The target is a DUF302 domain-containing protein from Betaproteobacteria, and the sequence shown may be a single domain of it.

Target sequence: MAHLNTLRSIAAGLAFGLAAFSVHAAGNSGLPEIRTINSLQPFDTVVQQLEKSITENKMGLVAQASASKGAASKGIKIPGNAVLMVFRPDFAVRMLKASVAAGIEAPLRIYVTENADGTTSVSYRTPSVVFSPYRNSELDKLASELDPIFERIVGDAVQGR

Starting binder sequence: SEEEALEELKEEYREYAEEKGKDENSDLDLLLDFLEENADKYRSPEEIKVFFRFMHENLAEIQ

The two are predicted to dock like this:
């Protein structure tokens, strides 16, 4: 019962995250829109601090997917990676009222990777970058409210809060 | 459990839809009104997961 649906929910989130991981972004290297912030702290610590920061900034951790945890369950060690999927019900309603098509963008994603030197990278596209292609003034307004929230979430987490 | 909470939310929506269906709302408008009226009730991590699962499943059915 619950174990199957948990894996299916994680698999749906993993499909978002895993599809993203397989892109060697040579075509995306000319696109300026991914923020990456580095932390001297280890991977597991940064993930825990992101989880805390999401809650403290009154956002929801909707789902989390980790290829490295999946590999570890099979005895395979790879560098840490995780996708944290972040949103909130009231923002989702505003988004859908502005554009049902934009529903594919939610929940928004923060990507965490372990570097070879043991430091951690946190990457995300800002809400403004995510929603701007829809050319919708209400989505742009929503995104401008979300931009500083995501900046605080990531900033607090990498500062060791 | 998450599955029990999801089924409860689906039943609440069915009841809401039956009450409002005589007003000839579109399926999308009806869903969005329901989500808006209930969004503030979903605050814990577990509740938020159920809200988003419900939202996406119902959007897929409208598509």
């Amino acid at each position: 019962m619950a174990h199957l649906n948990t894996l299916r929910s994680i698999a749906a989130g993993l499909a978002f995250g895993l599809a993203a991981f397989s892109v060697h972004a040579a075509g995306n290297s000319g696109l300026p829109e991914i923020r990456t912030i580095n932390s001297l702290q280890p991977f597991d610590t940064v993930v825990q601090q992101l989880e805390k920061s999401i809650t403290e900034n009154k956002m929801g951790l909707v789902a989390q997917a980790s290829a490295s945890k999946g590999a570890a369950s099979k005895g395979i060690k790879i560098p840490g990676n995780a996708v944290l999927m972040v949103f909130r019900p009231d923002f989702a309603v505003r988004m859908l009222k502005a554009s049902v098509a934009a529903g594919i963008e939610a929940p928004l994603r923060i990507y965490v990777t372990e570097n070879a030197d043991g430091t951690t990278s946190v990457s995300y596209r800002t809400p403004s970058v995510v929603f701007s292609p829809y050319r919708n003034s209400e989505l742009d307004k929503l995104a401008s409210e979300l931009d500083p929230i995501f900046e605080r979430i990531v900033g607090d987490a990498v500062q060791g809060r | 459990s998450e599955e029990e909470a999801l089924e409860e939310l689906k039943e609440e929506y069915r009841e809401y839809a039956e009450e409002k269906g005589k007003d000839e709302n579109s399926d999308l408008d009806l869903l969005l009104d329901f989500l808006e009226e209930n969004a503030d009730k979903y605050r814990s991590p577990e509740e938020i997961k159920v809200f988003f699962r419900f939202m996406h499943e119902n959007l897929a059915e409208i598509q």

All structures and changes in binding described here are computational predictions, not experimental observations.

In the first step, the binder change H56W gives a large loss in predicted affinity. H56, on the binder's third helix, hydrogen bonds to the backbone of A106 in a target loop. With tryptophan in its place, the model cannot settle on a binding orientation. A backbone partner is fixed in position, so the larger indole ring may be unable to reproduce the bond or to fit beside the loop. The starting design remains the current lead.

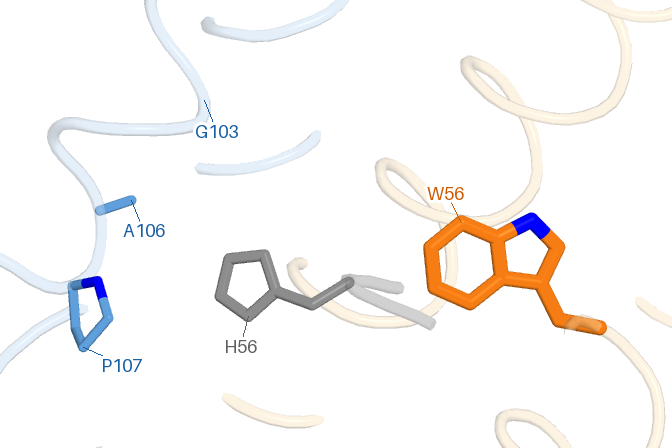
H56W near target G103, A106 and P107, with the variant laid onto the earlier design's pose, the old side chain in gray, the new one in orange and target residues in blue. Throughout, dashed lines are the polar contacts of just the one model drawn; the text goes by what most predictions agree on, which may be fewer bonds.

On the next prediction, F51R would make binding much weaker. Binder F51, also on the third helix, rests against target P89, a favorable pairing of an aromatic face with a proline ring. The arginine variant has no reliable placement on the target. The likely cost is the exchange of a rigid, nonpolar ring for a flexible, charged side chain that is expensive to remove from water. F51 is retained.

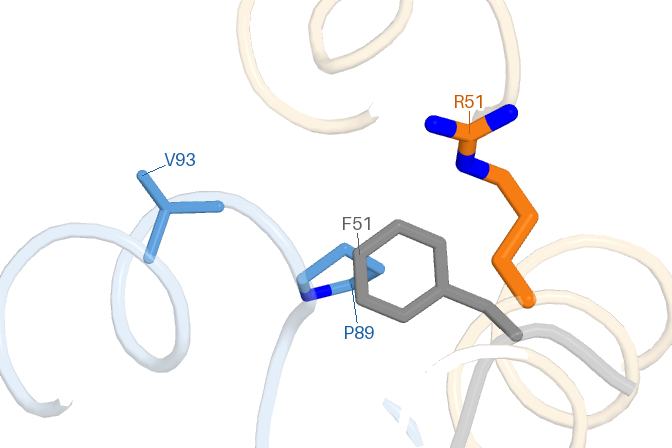
F51R beside target P89 and V93.

The model suggests that L32N+F52R leaves affinity for the target far lower than before. L32, on the binder's second helix, lies against target L96 and K97, while binder F52, on the third, reaches across target V62, F87, R88, P89 and A92. No dependable complex is obtained for the double variant. Both changes put polar groups against largely nonpolar surface, so either could be responsible, and this step cannot separate them. Neither is kept.

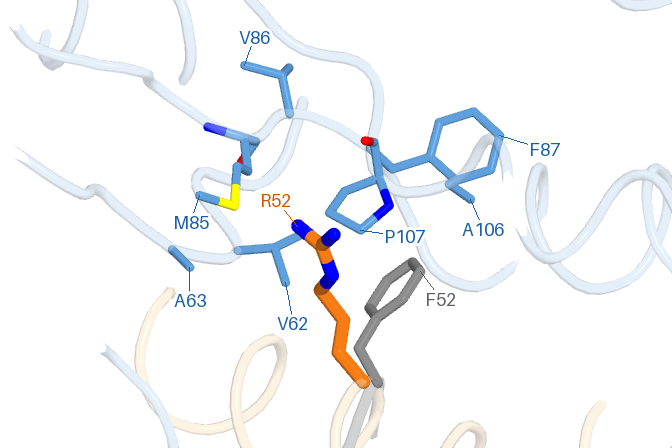
F52R among target V62, F87, A106, P107 and neighboring residues, with the variant laid onto the earlier design's pose.

E36Q is likely, relative to the current lead, to be neutral for binding. Binder E36, on the second helix, touches target V93 and forms a salt bridge with target K97. Glutamine keeps the V93 contact, lies along K97 and hydrogen bonds to it, while binder I48 loses contact with target G60. An uncharged hydrogen-bond acceptor of the same length thus appears to be an adequate partner for the lysine. With no predicted advantage, the change is not adopted.

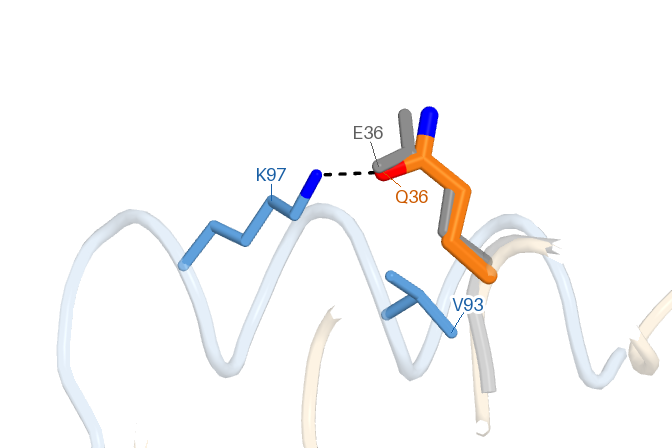
E36Q next to target V93 and K97.

For the E3Q+A39P variant, binding to the target probably deteriorates. Position 3, on the binder's first helix, makes no persistent target contact as either residue. Binder A39, on the second helix, touches target P89; proline loses this contact, and binder Y42 meets P89 instead. Proline lacks a backbone amide hydrogen and can distort a helix, which makes A39P the more plausible cause, although it is not tested alone. The current lead stands.

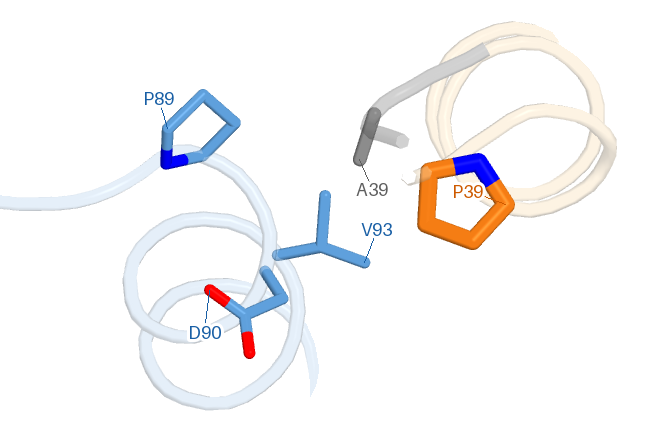
A39P near target P89, D90 and V93.

Where A39E+R53Q is made, the binder's predicted affinity is preserved. Glutamate at binder position 39 keeps the contact with target P89 and extends to target D90. Position 53, on the binder's third helix, has no lasting contact before or after. Position 39 therefore seems to have room for a longer side chain, though an acid beside an aspartate offers no obvious benefit. The pair is not carried forward.

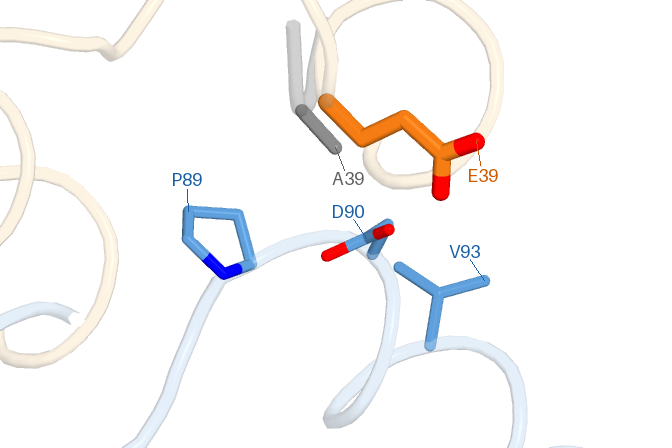
A39E near target P89, D90 and V93.

The E36W variant shows a loss in predicted affinity. The binder glutamate's contact with target V93 and its salt bridge with K97 give way to a complex that the model cannot place with confidence. Since glutamine is tolerated here, loss of the charge alone is an unlikely explanation. More probably the bulky indole fits poorly and offers the lysine no hydrogen-bond acceptor. E36 stays.

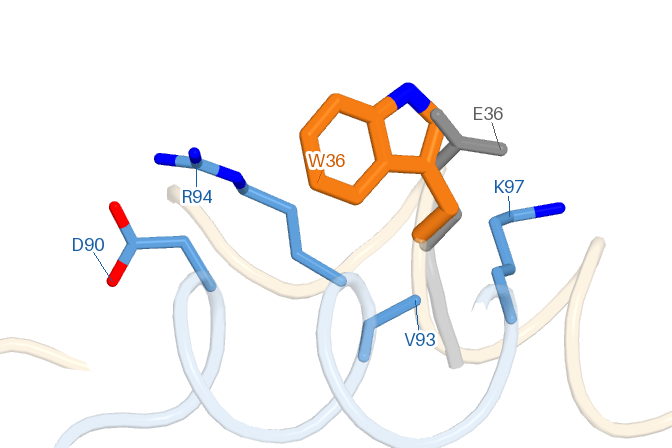
E36W among target D90, V93, R94 and K97.

As modelled, F51L would make binding much weaker. Leucine preserves the nonpolar character of the binder ring that lies on target P89, yet the variant's position on the target is uncertain. Taken with F51R, this suggests that hydrophobicity is not enough and that the size and flat shape of phenylalanine matter, whether for meeting P89 or for supporting the binder's own fold. The change is discarded.

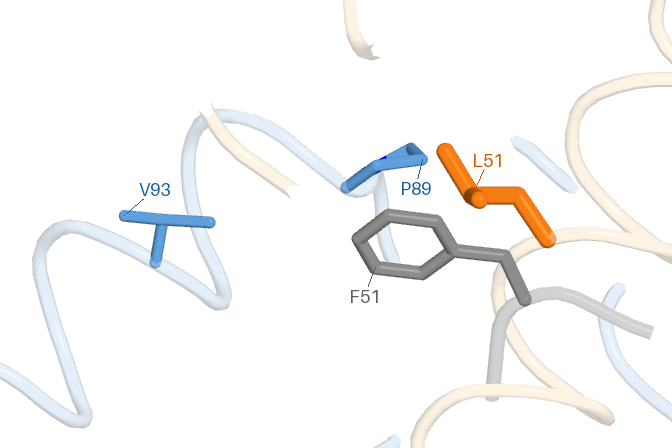
F51L beside target P89 and V93.

The model suggests that M55I leaves affinity lower than before. Position 55, on the binder's third helix, contacts target L96 as either methionine or isoleucine, but in the variant binder K49 no longer touches target V62. The contacts explain little of the decline. One possibility is that the shorter, β-branched isoleucine follows the target surface less well than a flexible, unbranched chain. M55 is retained.

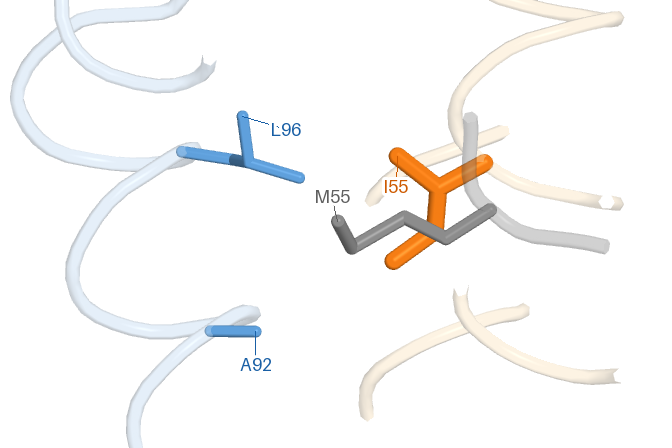
M55I against target A92 and L96.

P45N is likely to be highly beneficial for binding relative to the current lead. Binder P45, early in the third helix, has no consistent contact with the target. Asparagine sits against L61, in a target strand, and hydrogen bonds to its backbone, while the contact between binder K49 and target V62 drops out. The side-chain amide can pair with an exposed backbone group as proline cannot, and this added anchor probably accounts for the gain. The P45N variant becomes the current lead.

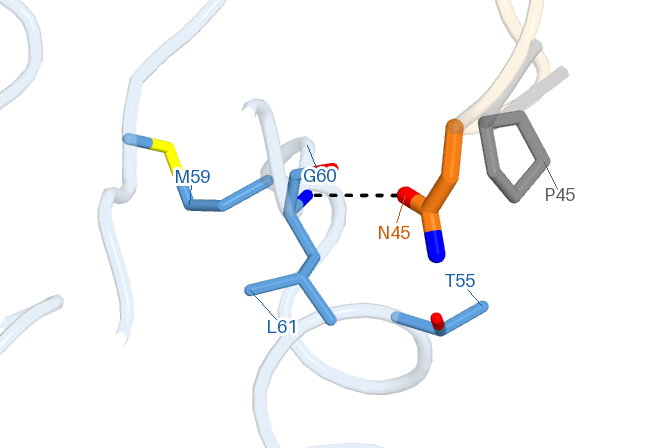
P45N alongside target T55, M59, G60 and L61.

For the L32I variant, binding to the target probably improves. Binder I32 meets the same target residues as the leucine, L96 and K97. Elsewhere, binder E36 gains packing with target K97, binder N45 trades its packing on L61 for T55, and binder I48 reaches F87, while binder F52 loses R88 and P89. A differently branched side chain of equal size may seat the second helix better on the target, but the contacts do not establish this. L32I joins P45N in the current lead.

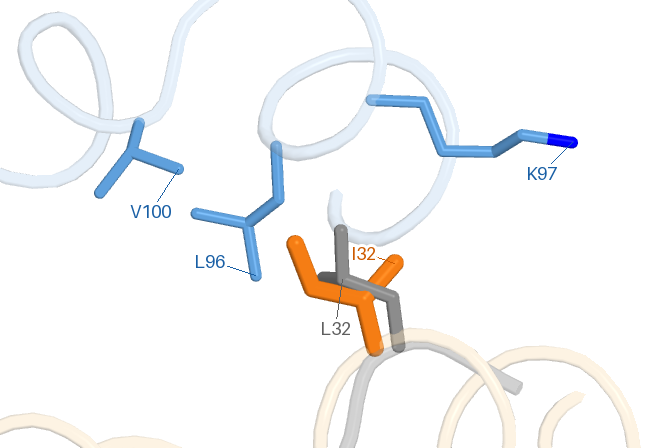
L32I against target L96, K97 and V100.

With S26K, the binder's computed affinity is essentially preserved. Position 26 lies in the loop before the binder's second helix, and neither serine nor lysine engages the target consistently. Binder N45 again rests against target L61, with no accompanying benefit. The added positive charge appears to have no partner within reach, and the change is not kept.

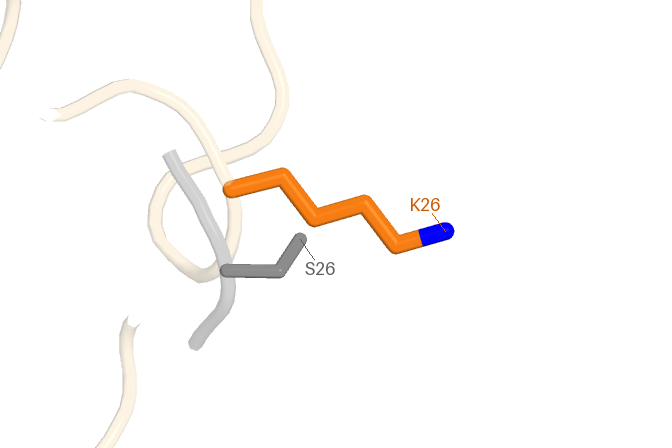
S26K, with no target residue close enough to be drawn.

The I48M variant is about level with the current lead in predicted affinity. Binder I48, on the third helix, contacts target G60, F87 and P89, and methionine keeps G60 and P89 while exchanging F87 for R88. Binder N45 gains packing with target L61 and binder F52 regains R88 and P89. Against this, binder E36, N45 and F51 lose packing with target K97, T55 and F87, respectively. The site seems to accept either nonpolar side chain, with contacts merely redistributed. The current lead is unchanged.

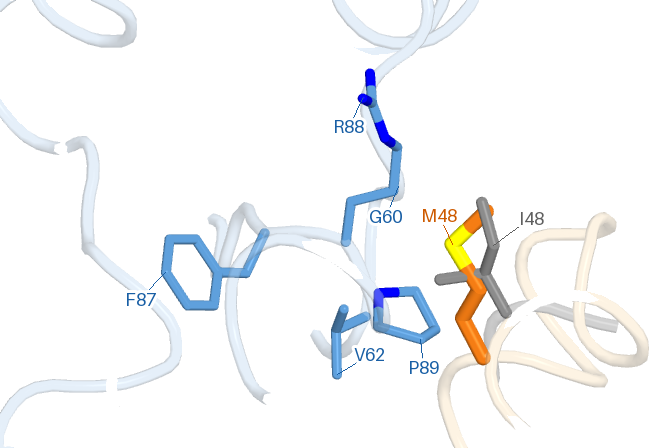
I48M among target G60, V62, F87, R88 and P89.

On this prediction, N58A would make binding no different. Position 58, on the binder's third helix, stays clear of steady contact with the target as either residue. The surrounding contacts that shifted with L32I, at binder E36, N45, I48 and F52, shift back here without a predicted penalty. Such small rearrangements therefore seem a poor guide to affinity. N58A is not adopted.

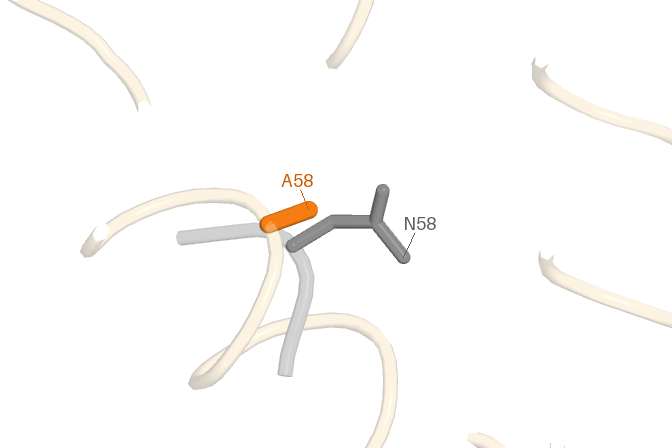
N58A, with no target residue near enough to be shown.

The model suggests that F52E leaves affinity for the target far lower than before. In the current lead, binder F52 spans target V62, F87 and P107; glutamate keeps only F87, and the binder moves on the target. Binder L28 slides from target V100 to K97, binder D29 forms a salt bridge with K97, and binder L31 meets V93. Meanwhile, binder I32 loses target L96 and binder E36 loses V93. A charge on this nonpolar patch probably unseats the whole interface, which is also consistent with the L32N+F52R result. F52 stays.

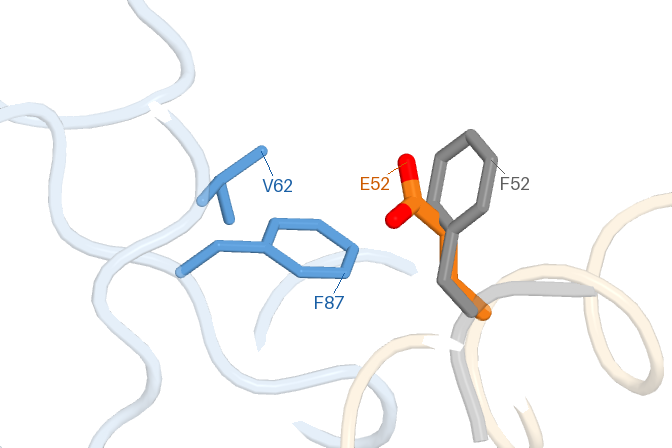
F52E near target V62 and F87, with the old binder laid onto the new pose.

E24P+I48M is likely, relative to the current lead, to be beneficial for binding. Position 24, in the loop before the binder's second helix, has no stable target contact as glutamate or proline. Binder M48 again touches target G60, R88 and P89, and binder N45 regains packing with target L61. Because I48M alone is neutral, the gain seems to require E24P, either by itself or in combination with the methionine. Proline may stiffen the loop, but the contacts do not show a mechanism. Both changes enter the current lead.

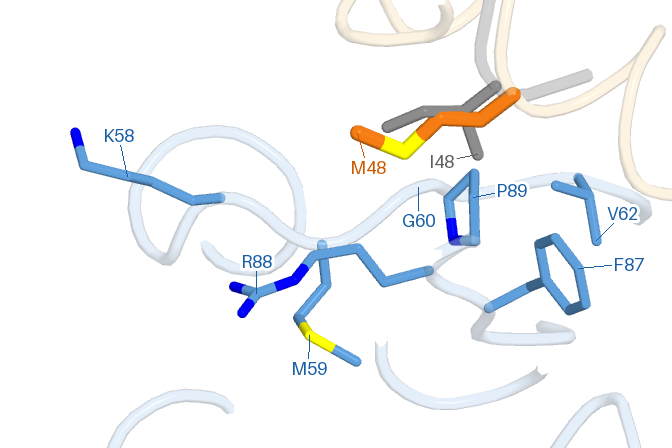
I48M, as made together with E24P, among target G60, V62, F87, R88, P89 and neighboring residues.

For the L28Y variant, binding to the target probably weakens. Binder L28, on the second helix, lies against target V100. Tyrosine keeps that contact and adds a hydrogen bond to the backbone of target L96, so the contacts alone do not account for the loss. The larger ring may fit less comfortably, or burying its hydroxyl may cost more than the bond returns. L28 is retained.

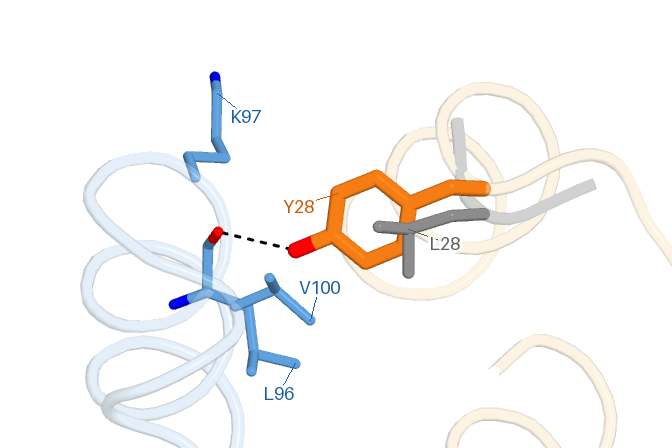
L28Y beside target L96, K97 and V100.

The best design overall carries E24P+L32I+P45N+I48M. It is predicted to bind much more strongly than the starting design, and its interface is modelled with confidence.

Final binder sequence: SEEEALEELKEEYREYAEEKGKDPNSDLDLLIDFLEENADKYRSNEEMKVFFRFMHENLAEIQ

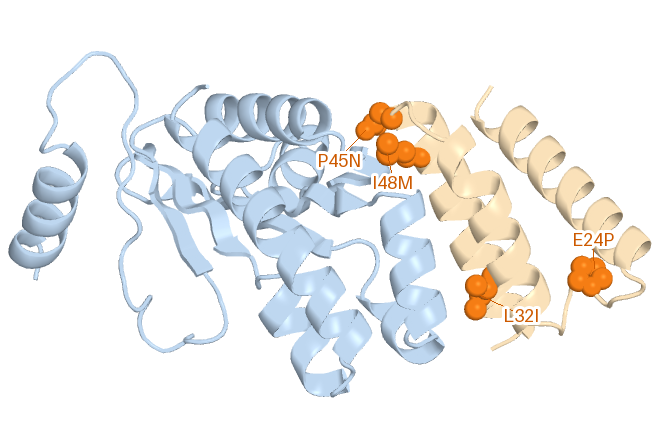
The whole final complex, with the target in pale blue, the binder in pale orange and the side chains that differ from the start as orange spheres.

The predictions favor a binder that covers the target's largely nonpolar surface with two helices and adds hydrogen bonds to the target backbone. On the binder's third helix, phenylalanine is preferred at position 51, against target F87 and P89, and at 52, against V62, F87 and P107. Methionine suits position 55, which meets target F87, A92 and L96 in the final design, and binder L59 also covers L96. Position 48 accepts isoleucine or methionine near target G60 and P89, with methionine retained alongside a loop proline at binder position 24. The favored polar anchors are binder N45, bonded to the backbone of target L61, and binder H56, bonded to that of A106.

On the second helix, the predictions favor leucine at 28 against target V100, isoleucine at 32 against L96 and K97, and glutamate or glutamine at 36 to pair with K97. They argue against charge at binder positions 51 and 52, leucine at 51, isoleucine at 55, larger aromatic rings at 28, 36 and 56, and probably proline at 39. A new hydrogen bond appears to help only when the side chain that makes it also fits its site.